# Shaping a nanobody against a bacterial GIY-YIG protein

The target was a bacterial protein of the GIY-YIG nuclease family, possibly a single domain of it.

Target sequence: MFCVYAIESVAKKRVYIGHTNSIDNRLKYHNSGYVKSTSKDMPWRLVAVERIEGKDQARWIERSLKKSRGKRLKWMDKNRV

Starting nanobody, 123 residues: QVQLVESGGGLAQAGGSLRLSCAASGRISSDIFIAWFRQPPGKEREFVAAGAVNFKKAYYADSVKGRFTISRDNAKNTVYLQMNSLKPEDTAVYYCAAIPIFGVLSGRSSDYWGQGTQVTVSS

Predicted structure:
């Protein structure tokens, strides 16, 4: 079981979209500085999550949300934690 | 549900030190960041430092790294900001905030903010 997630920087109000099979571990990973694309805006909080059964579907949804701010904002509002 | 009270602000000389306290009352989840923000005169509020029990890590704005240290006393439900090597640009109202790690987007969150404490650093 996978999920698509959005995290928001506490410091910078930046949003990052990803997918994972373990959201708690992934959030810890981001906040430990191991992800280069997110390490400069630590710390991060989880603001939205959607459960997705398949990895390929989760990757597709993530890509779609990265391409469109309008879709991303609607998705985040619908799936807010 | 939670109230935050900052204290320890005041007047300091450049190069000096101050320690701010943020005392929390009421119920606080272990799934929160306790953070310090500041608002310099005529500018927007900016991030200073944050810590969370869940990550056992402190985070700092680049402008304060090496000079400021965040720490906590969980028994007293209090977070501290030790400010060393103070500069006139550190002059601001300092705010403590409780920010849920598993929160909602800004403007709809139950973030809790203190009233602020003034820090003034003279040259």

The target site comprised helical residues (Ile23, Asp24, Leu27, Lys28, Asn31, Ser32), a strand (Trp44 to Leu46) and loop residues (Val10, Ala11, Met42, Pro43, Val81). Numbering is sequential along each chain, without an antibody scheme. All structures and binding effects here, however plausible, were computed and never measured.

Every substitution was in the binder, and each design was built on and compared with the best so far, the working design.

## Phe33Leu + Ile101Leu + Leu105Arg

In CDR1, Phe33 packed on target Val10, Pro43 and Trp44. In CDR3, Ile101 made a backbone hydrogen bond with target Leu46, and Leu105 had no steady contact. The substitutions gave a better predicted binder, which became the working design. Leu33 lost target Trp44, Leu101 kept the bond and Arg105 grazed target Val81, which does not explain the gain.

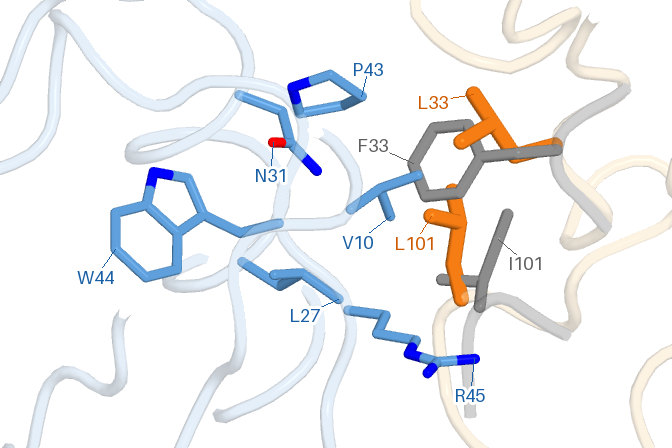
Ile101Leu and Phe33Leu near target Val10, Pro43 and Arg45, with old side chains gray, new ones orange and target residues blue. Each close-up shows one of several predicted models, with close polar atoms joined by dashes; the text counts only contacts that most of the models share.

## Tyr59Gly + Leu101Ile

Tyr59, in CDR2, hydrogen-bonded to the backbone of target Asn31 and packed on Met42 and Pro43; Leu101 bonded to target Leu46. Predicted recognition was far poorer. Gly59 made only glancing contacts and the pose shifted. Since Ile101 kept its bond, the missing ring was the likelier cause.

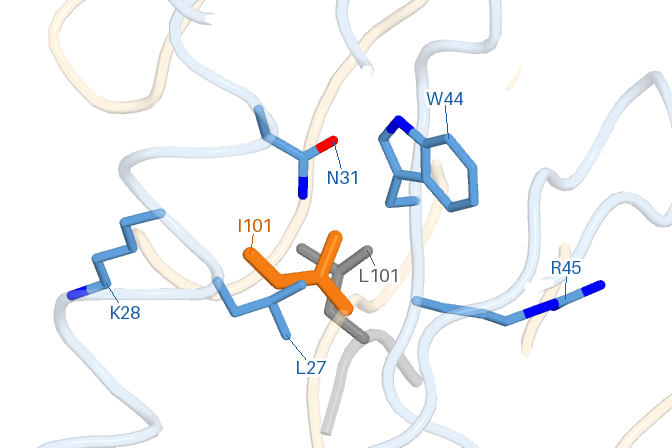
Leu101Ile near target Leu27 and Arg45.

## Asn54His + Leu101Arg

Asn54, in CDR2, had no steady contact, while Leu101 paired with the target strand. This was likely a large setback. His54 brushed target Lys28, and Arg101 kept the bond and packed on target Leu27. Added positive charge may suit a site bearing Lys28 and Arg45 poorly.

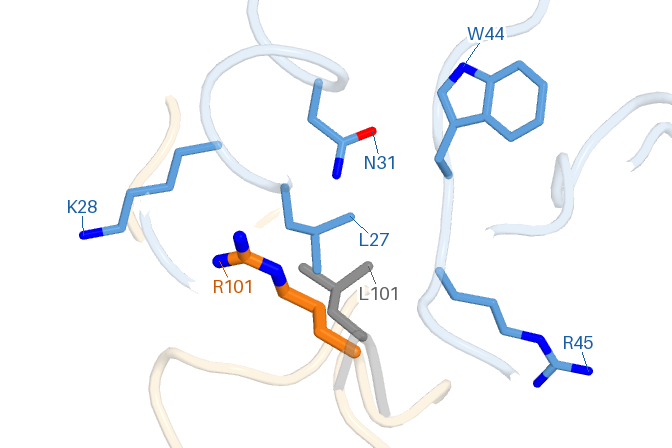
Leu101Arg near target Leu27, Lys28 and Arg45.

## Phe102Leu + Asp111Ser

In CDR3, Phe102 packed on target Asp24 and Leu27, and Asp111 formed a salt bridge with target Arg45. The variant was a weaker predicted binder. Leu102 kept both contacts but Ser111 made none, pointing to the lost charge pair.

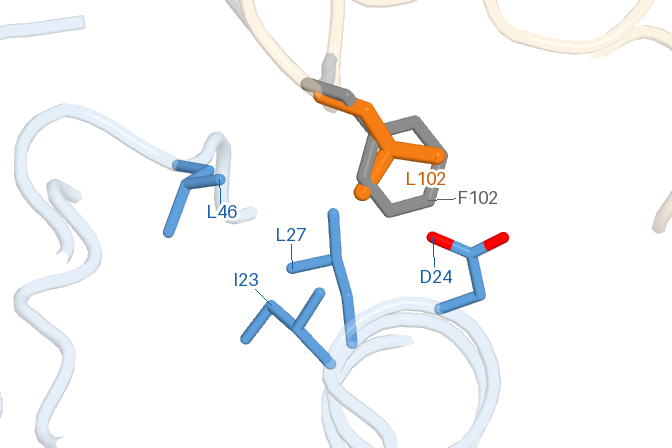
Phe102Leu near target Asp24, Leu27 and Leu46.

## Ala50Phe + Arg105Ser + Ser106Ile

Ala50 lay at the edge of target Pro43; Arg105 and Ser106 grazed target Val81. Predicted binding fell sharply, and no reliable pose emerged. A ring at position 50 may have crowded the interface.

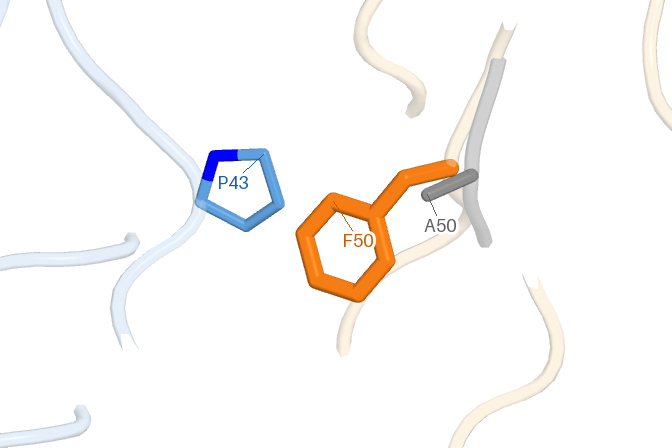
Ala50Phe beside target Pro43, with the variant laid onto the earlier design's pose.

## Leu33Val + Phe55Ser + Gly103Glu

Leu33 packed on target Val10 and Pro43, Phe55 had no steady contact in this design, and Gly103 skimmed target Leu46 and Val81. Expected affinity was far lower. The complex could not be modelled confidently, leaving the cause open.

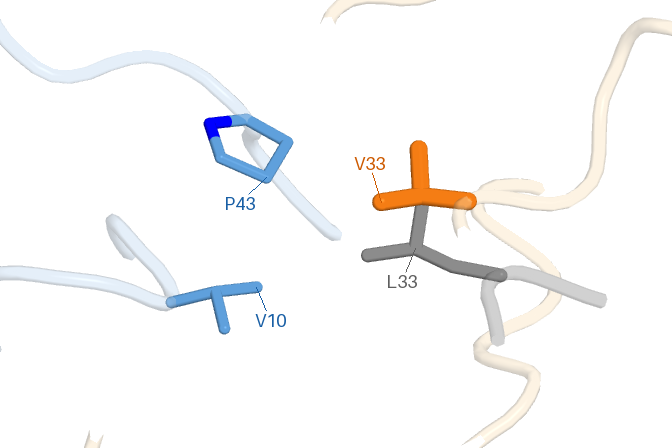
Leu33Val near target Val10 and Pro43.

## Tyr59Trp + Ser106Val + Arg108Ile

Tyr59 held target Asn31, Met42 and Pro43, Ser106 grazed target Val81, and Arg108 lacked steady contacts. The predicted binder was about equivalent and was not kept. Trp59 lost the hydrogen bond but covered all three residues, suggesting that a large ring could suffice.

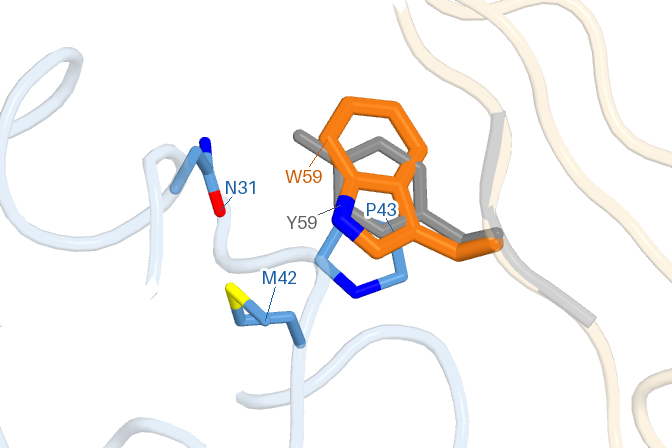
Tyr59Trp against target Asn31, Met42 and Pro43.

## Lys56Gly + Val104Ala + Arg108Ala

Lys56 and Arg108 had no steady contacts, and Val104 only brushed target Val81. Predicted recognition improved, making this the working design. The new residues added no contacts, but binder Arg105 gained a salt bridge with target Asp24. Trimming side chains may have let CDR3 settle, or removing two positive charges may have eased repulsion.

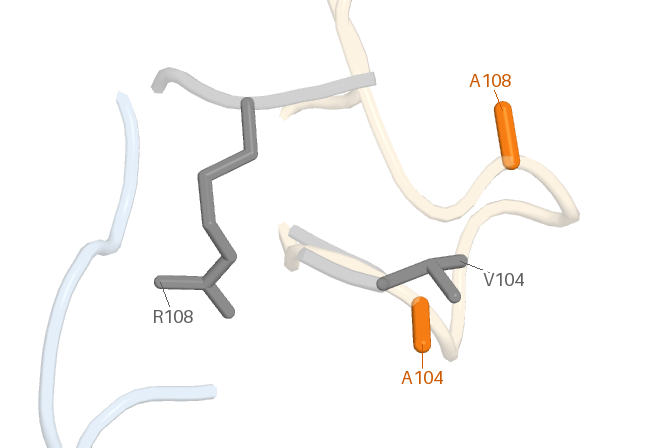
Arg108Ala and Val104Ala, with the old binder laid onto the new pose and no target residue close enough to draw.

## Tyr59Asn + Ala104Val + Arg105Tyr

Tyr59 gripped target Asn31, Met42 and Pro43, Ala104 grazed target Val81, and Arg105 paired with target Asp24. The predictions indicated a large setback. The pose shifted, with Asn59 bonding to the backbone of target Lys40 and Met42, and Tyr105 packing on target Leu46 and Val81. These contacts apparently could not replace the ring and salt bridge.

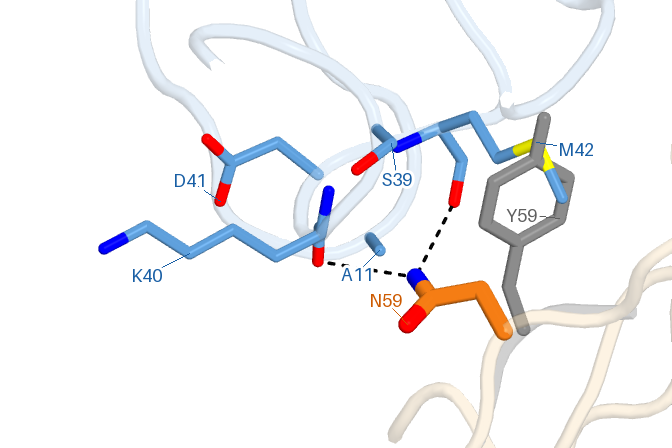
Tyr59Asn near target Lys40 and Met42, with the old binder laid onto the new pose.

## Tyr59His + Ile99Phe + Gly103Lys

Tyr59 lay across target Asn31, Met42 and Pro43, Ile99 in CDR3 packed on target Val10 and Arg45, and Gly103 skimmed target Leu46 and Val81. This binder was predicted to be far weaker. Without a trustworthy pose, no single cause could be identified.

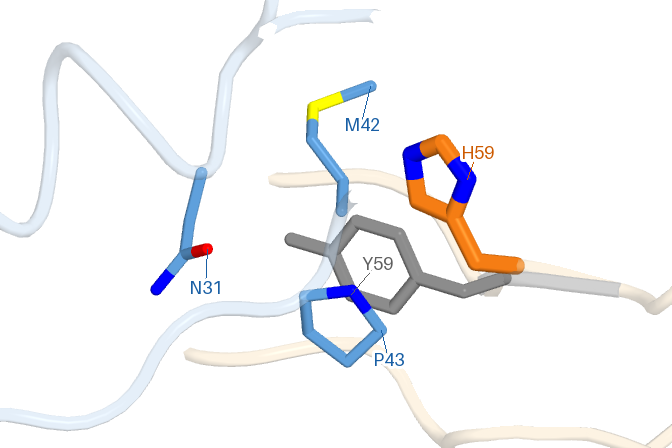
Tyr59His near target Asn31, Met42 and Pro43, with the variant laid onto the earlier design's pose.

## Phe55His + Ile99Leu + Gly103Leu

Phe55 now packed on target Lys28 and Asn31, Ile99 on target Val10 and Arg45, and Gly103 lay near target Val81. Computed binding dropped steeply. Leu103 packed on that valine, but His55 lost contact and Leu99 loosened. Replacing the flexible glycine may have distorted CDR3.

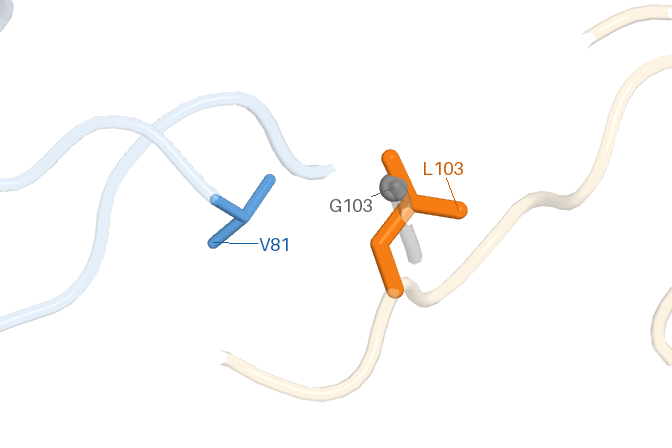
Gly103Leu beside target Val81.

## Leu33Phe + Lys57His + Gly103Ile

Leu33 rested on target Val10 and Pro43. Lys57 grazed target Asn31, Ser32 and Met42, and Gly103 target Leu46 and Val81. Expected affinity was much lower, with no dependable pose. The starting binder had accommodated Phe33, casting more suspicion on the other two substitutions.

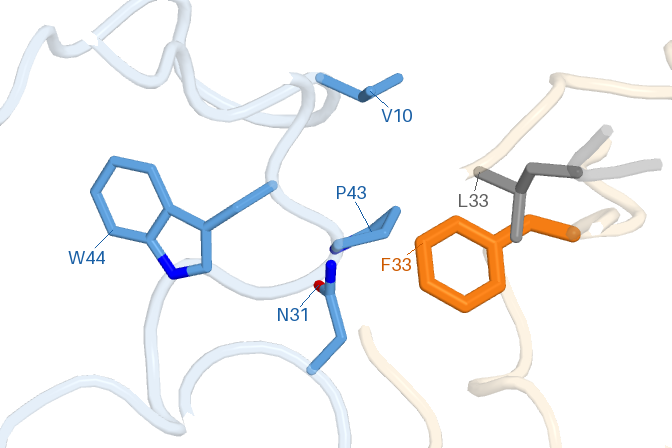
Leu33Phe near target Val10, Pro43 and Trp44.

## Asn54Gly + Tyr59Ala

Asn54 brushed target Lys28, while Tyr59 spanned target Asn31, Met42 and Pro43. The pair gave an inferior predicted binder. Ala59 reached only target Met42, and binder Phe55 lost its packing, again suggesting a need for the large ring.

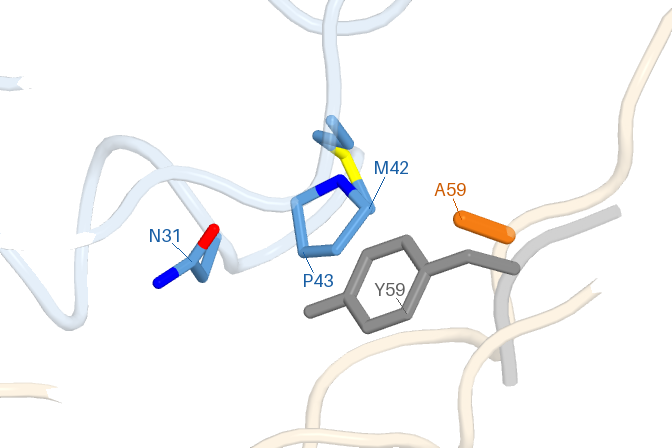
Tyr59Ala near target Asn31, Met42 and Pro43.

## Leu33Ala + Phe55Leu + Phe102Tyr

Leu33 packed on target Val10 and Pro43, Phe55 on target Lys28 and Asn31, and Phe102 on target Asp24, Leu27 and Leu46. Modelled recognition was poorer. Ala33 lost contact, Leu55 lost target Lys28 and Tyr102 lost target Leu46, so thinner hydrophobic packing probably contributed.

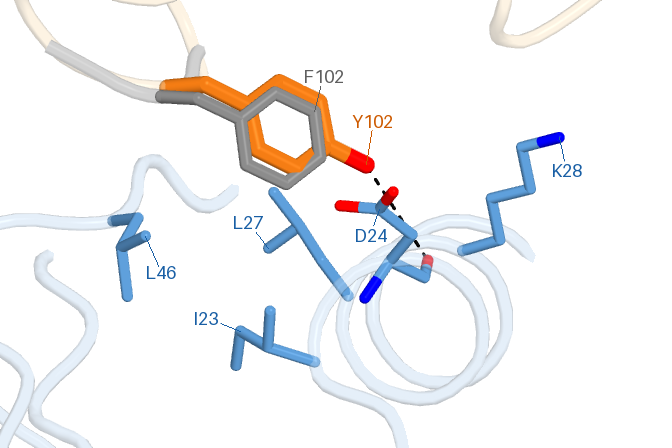
Phe102Tyr near target Asp24, Leu27 and Leu46.

## Phe55Leu + Leu101Thr + Phe102Leu

Phe55 and Phe102 lay against the target helix, while Leu101 packed on target Arg45 and bonded to Leu46. This was likely a wash, and was not kept. Both new leucines retained the rings' contacts, and Thr101 kept the backbone bond, which needs no particular side chain.

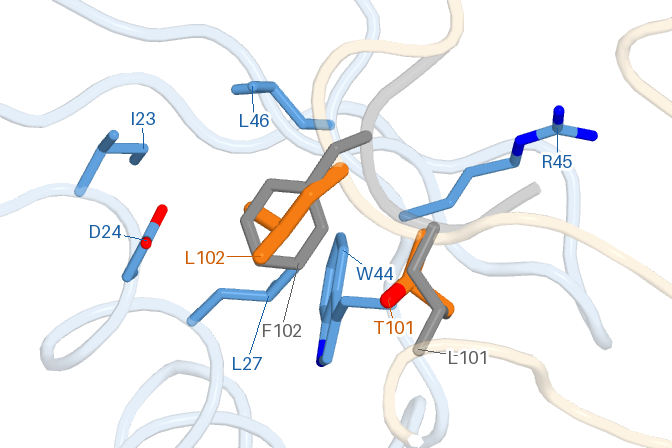
Phe102Leu and Leu101Thr near target Leu27, Arg45 and Leu46.

## Lys57Ser + Phe102Tyr + Gly103Tyr

Lys57 and Gly103 touched the target lightly, whereas Phe102 packed on target Asp24, Leu27 and Leu46. The variant was a far weaker predicted binder. Tyr102 kept only target Leu27, and Ser57 and Tyr103 made glancing contacts. The added bulk may have unseated the loop.

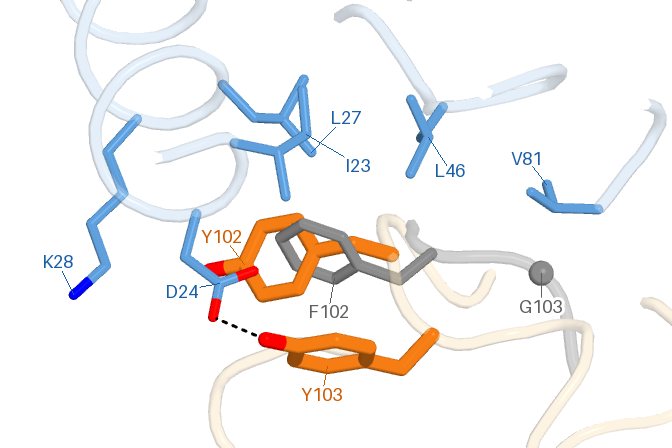
Phe102Tyr and Gly103Tyr near target Asp24, Leu27, Leu46 and Val81.

## Lys57Ile + Ile99Phe + Gly103Val

Ile99 packed on target Val10 and Arg45; Lys57 and Gly103 made only light contact. Predicted binding declined sharply. Phe99 lost target Val10, Ile57 and Val103 had no steady contacts, and binder Leu101 lost its backbone bond, suggesting a displaced CDR3.

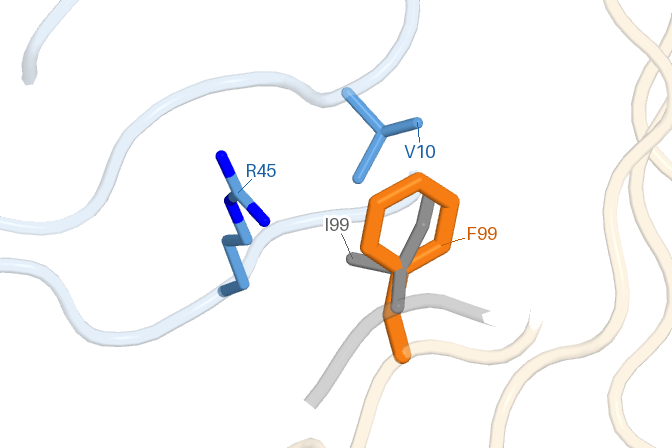
Ile99Phe near target Val10 and Arg45.

## Phe55Thr + Ala104Tyr

Phe55 packed on target Lys28 and Asn31, and Ala104 grazed target Val81. Expected affinity was about unchanged, so the working design stayed. Thr55 lost contact while Tyr104 hydrogen-bonded to target Arg45, perhaps offsetting the loss.

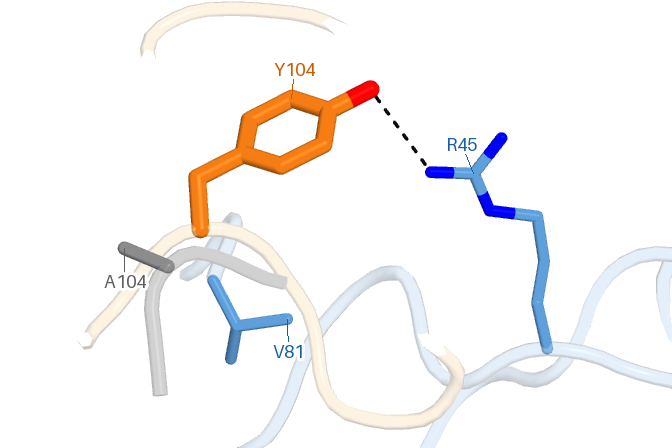
Ala104Tyr near target Arg45 and Val81.

## Phe55Tyr + Ala58Thr

Phe55 rested on target Lys28 and Asn31, while Ala58 had no steady contact. Together the substitutions gave a superior predicted binder, the new working design. Tyr55 kept the packing, Thr58 made no steady contact, and binder Lys57 packed on target Ser32. A hydroxyl may suit this polar surface, though neither substitution was tested alone.

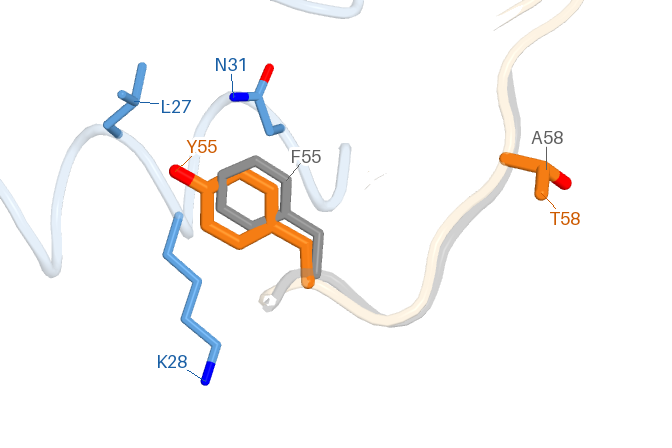
Phe55Tyr and Ala58Thr near target Lys28 and Asn31.

## What the target wants

That last design was the best overall, predicted to bind far better than the start, with a confidently modelled interface.

Final sequence: QVQLVESGGGLAQAGGSLRLSCAASGRISSDILIAWFRQPPGKEREFVAAGAVNYGKTYYADSVKGRFTISRDNAKNTVYLQMNSLKPEDTAVYYCAAIPLFGARSGASSDYWGQGTQVTVSS

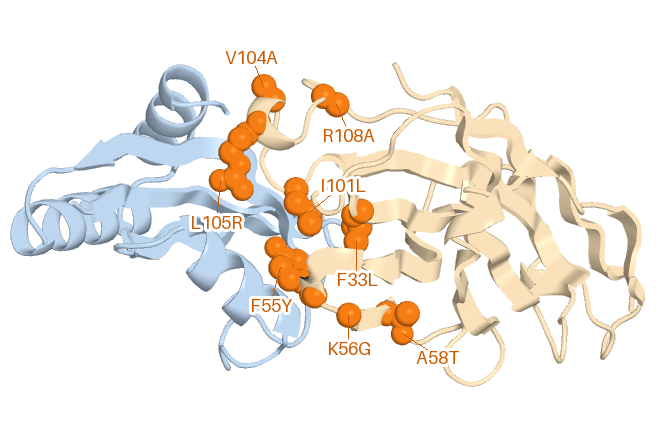
The final complex, target pale blue and binder pale orange, with side chains that differ from the start as orange spheres.

The predictions favored hydrophobic cover for target Val10 and Pro43, shared among binder Leu33, Ile99 and framework Phe37 and Phe47. They favored a large aromatic at binder position 59, tyrosine or tryptophan, over target Asn31, Met42 and Pro43. Tyr55 and Lys57 lined the target helix, although position 55 tolerated some variety.

In CDR3, they favored a backbone bond from position 101 to target Leu46, phenylalanine or leucine at 102 against target Leu27, and two salt bridges: binder Arg105 to target Asp24, and binder Asp111 to target Arg45.

Designs fared worse in the predictions with smaller residues at binder position 59, alanine or valine at 33, phenylalanine at 50, arginine at 101, tyrosine at 102, or any replacement tried for Ile99 or Gly103. All of these came with other substitutions, so each warning is an inference, best supported at positions 59 and 103.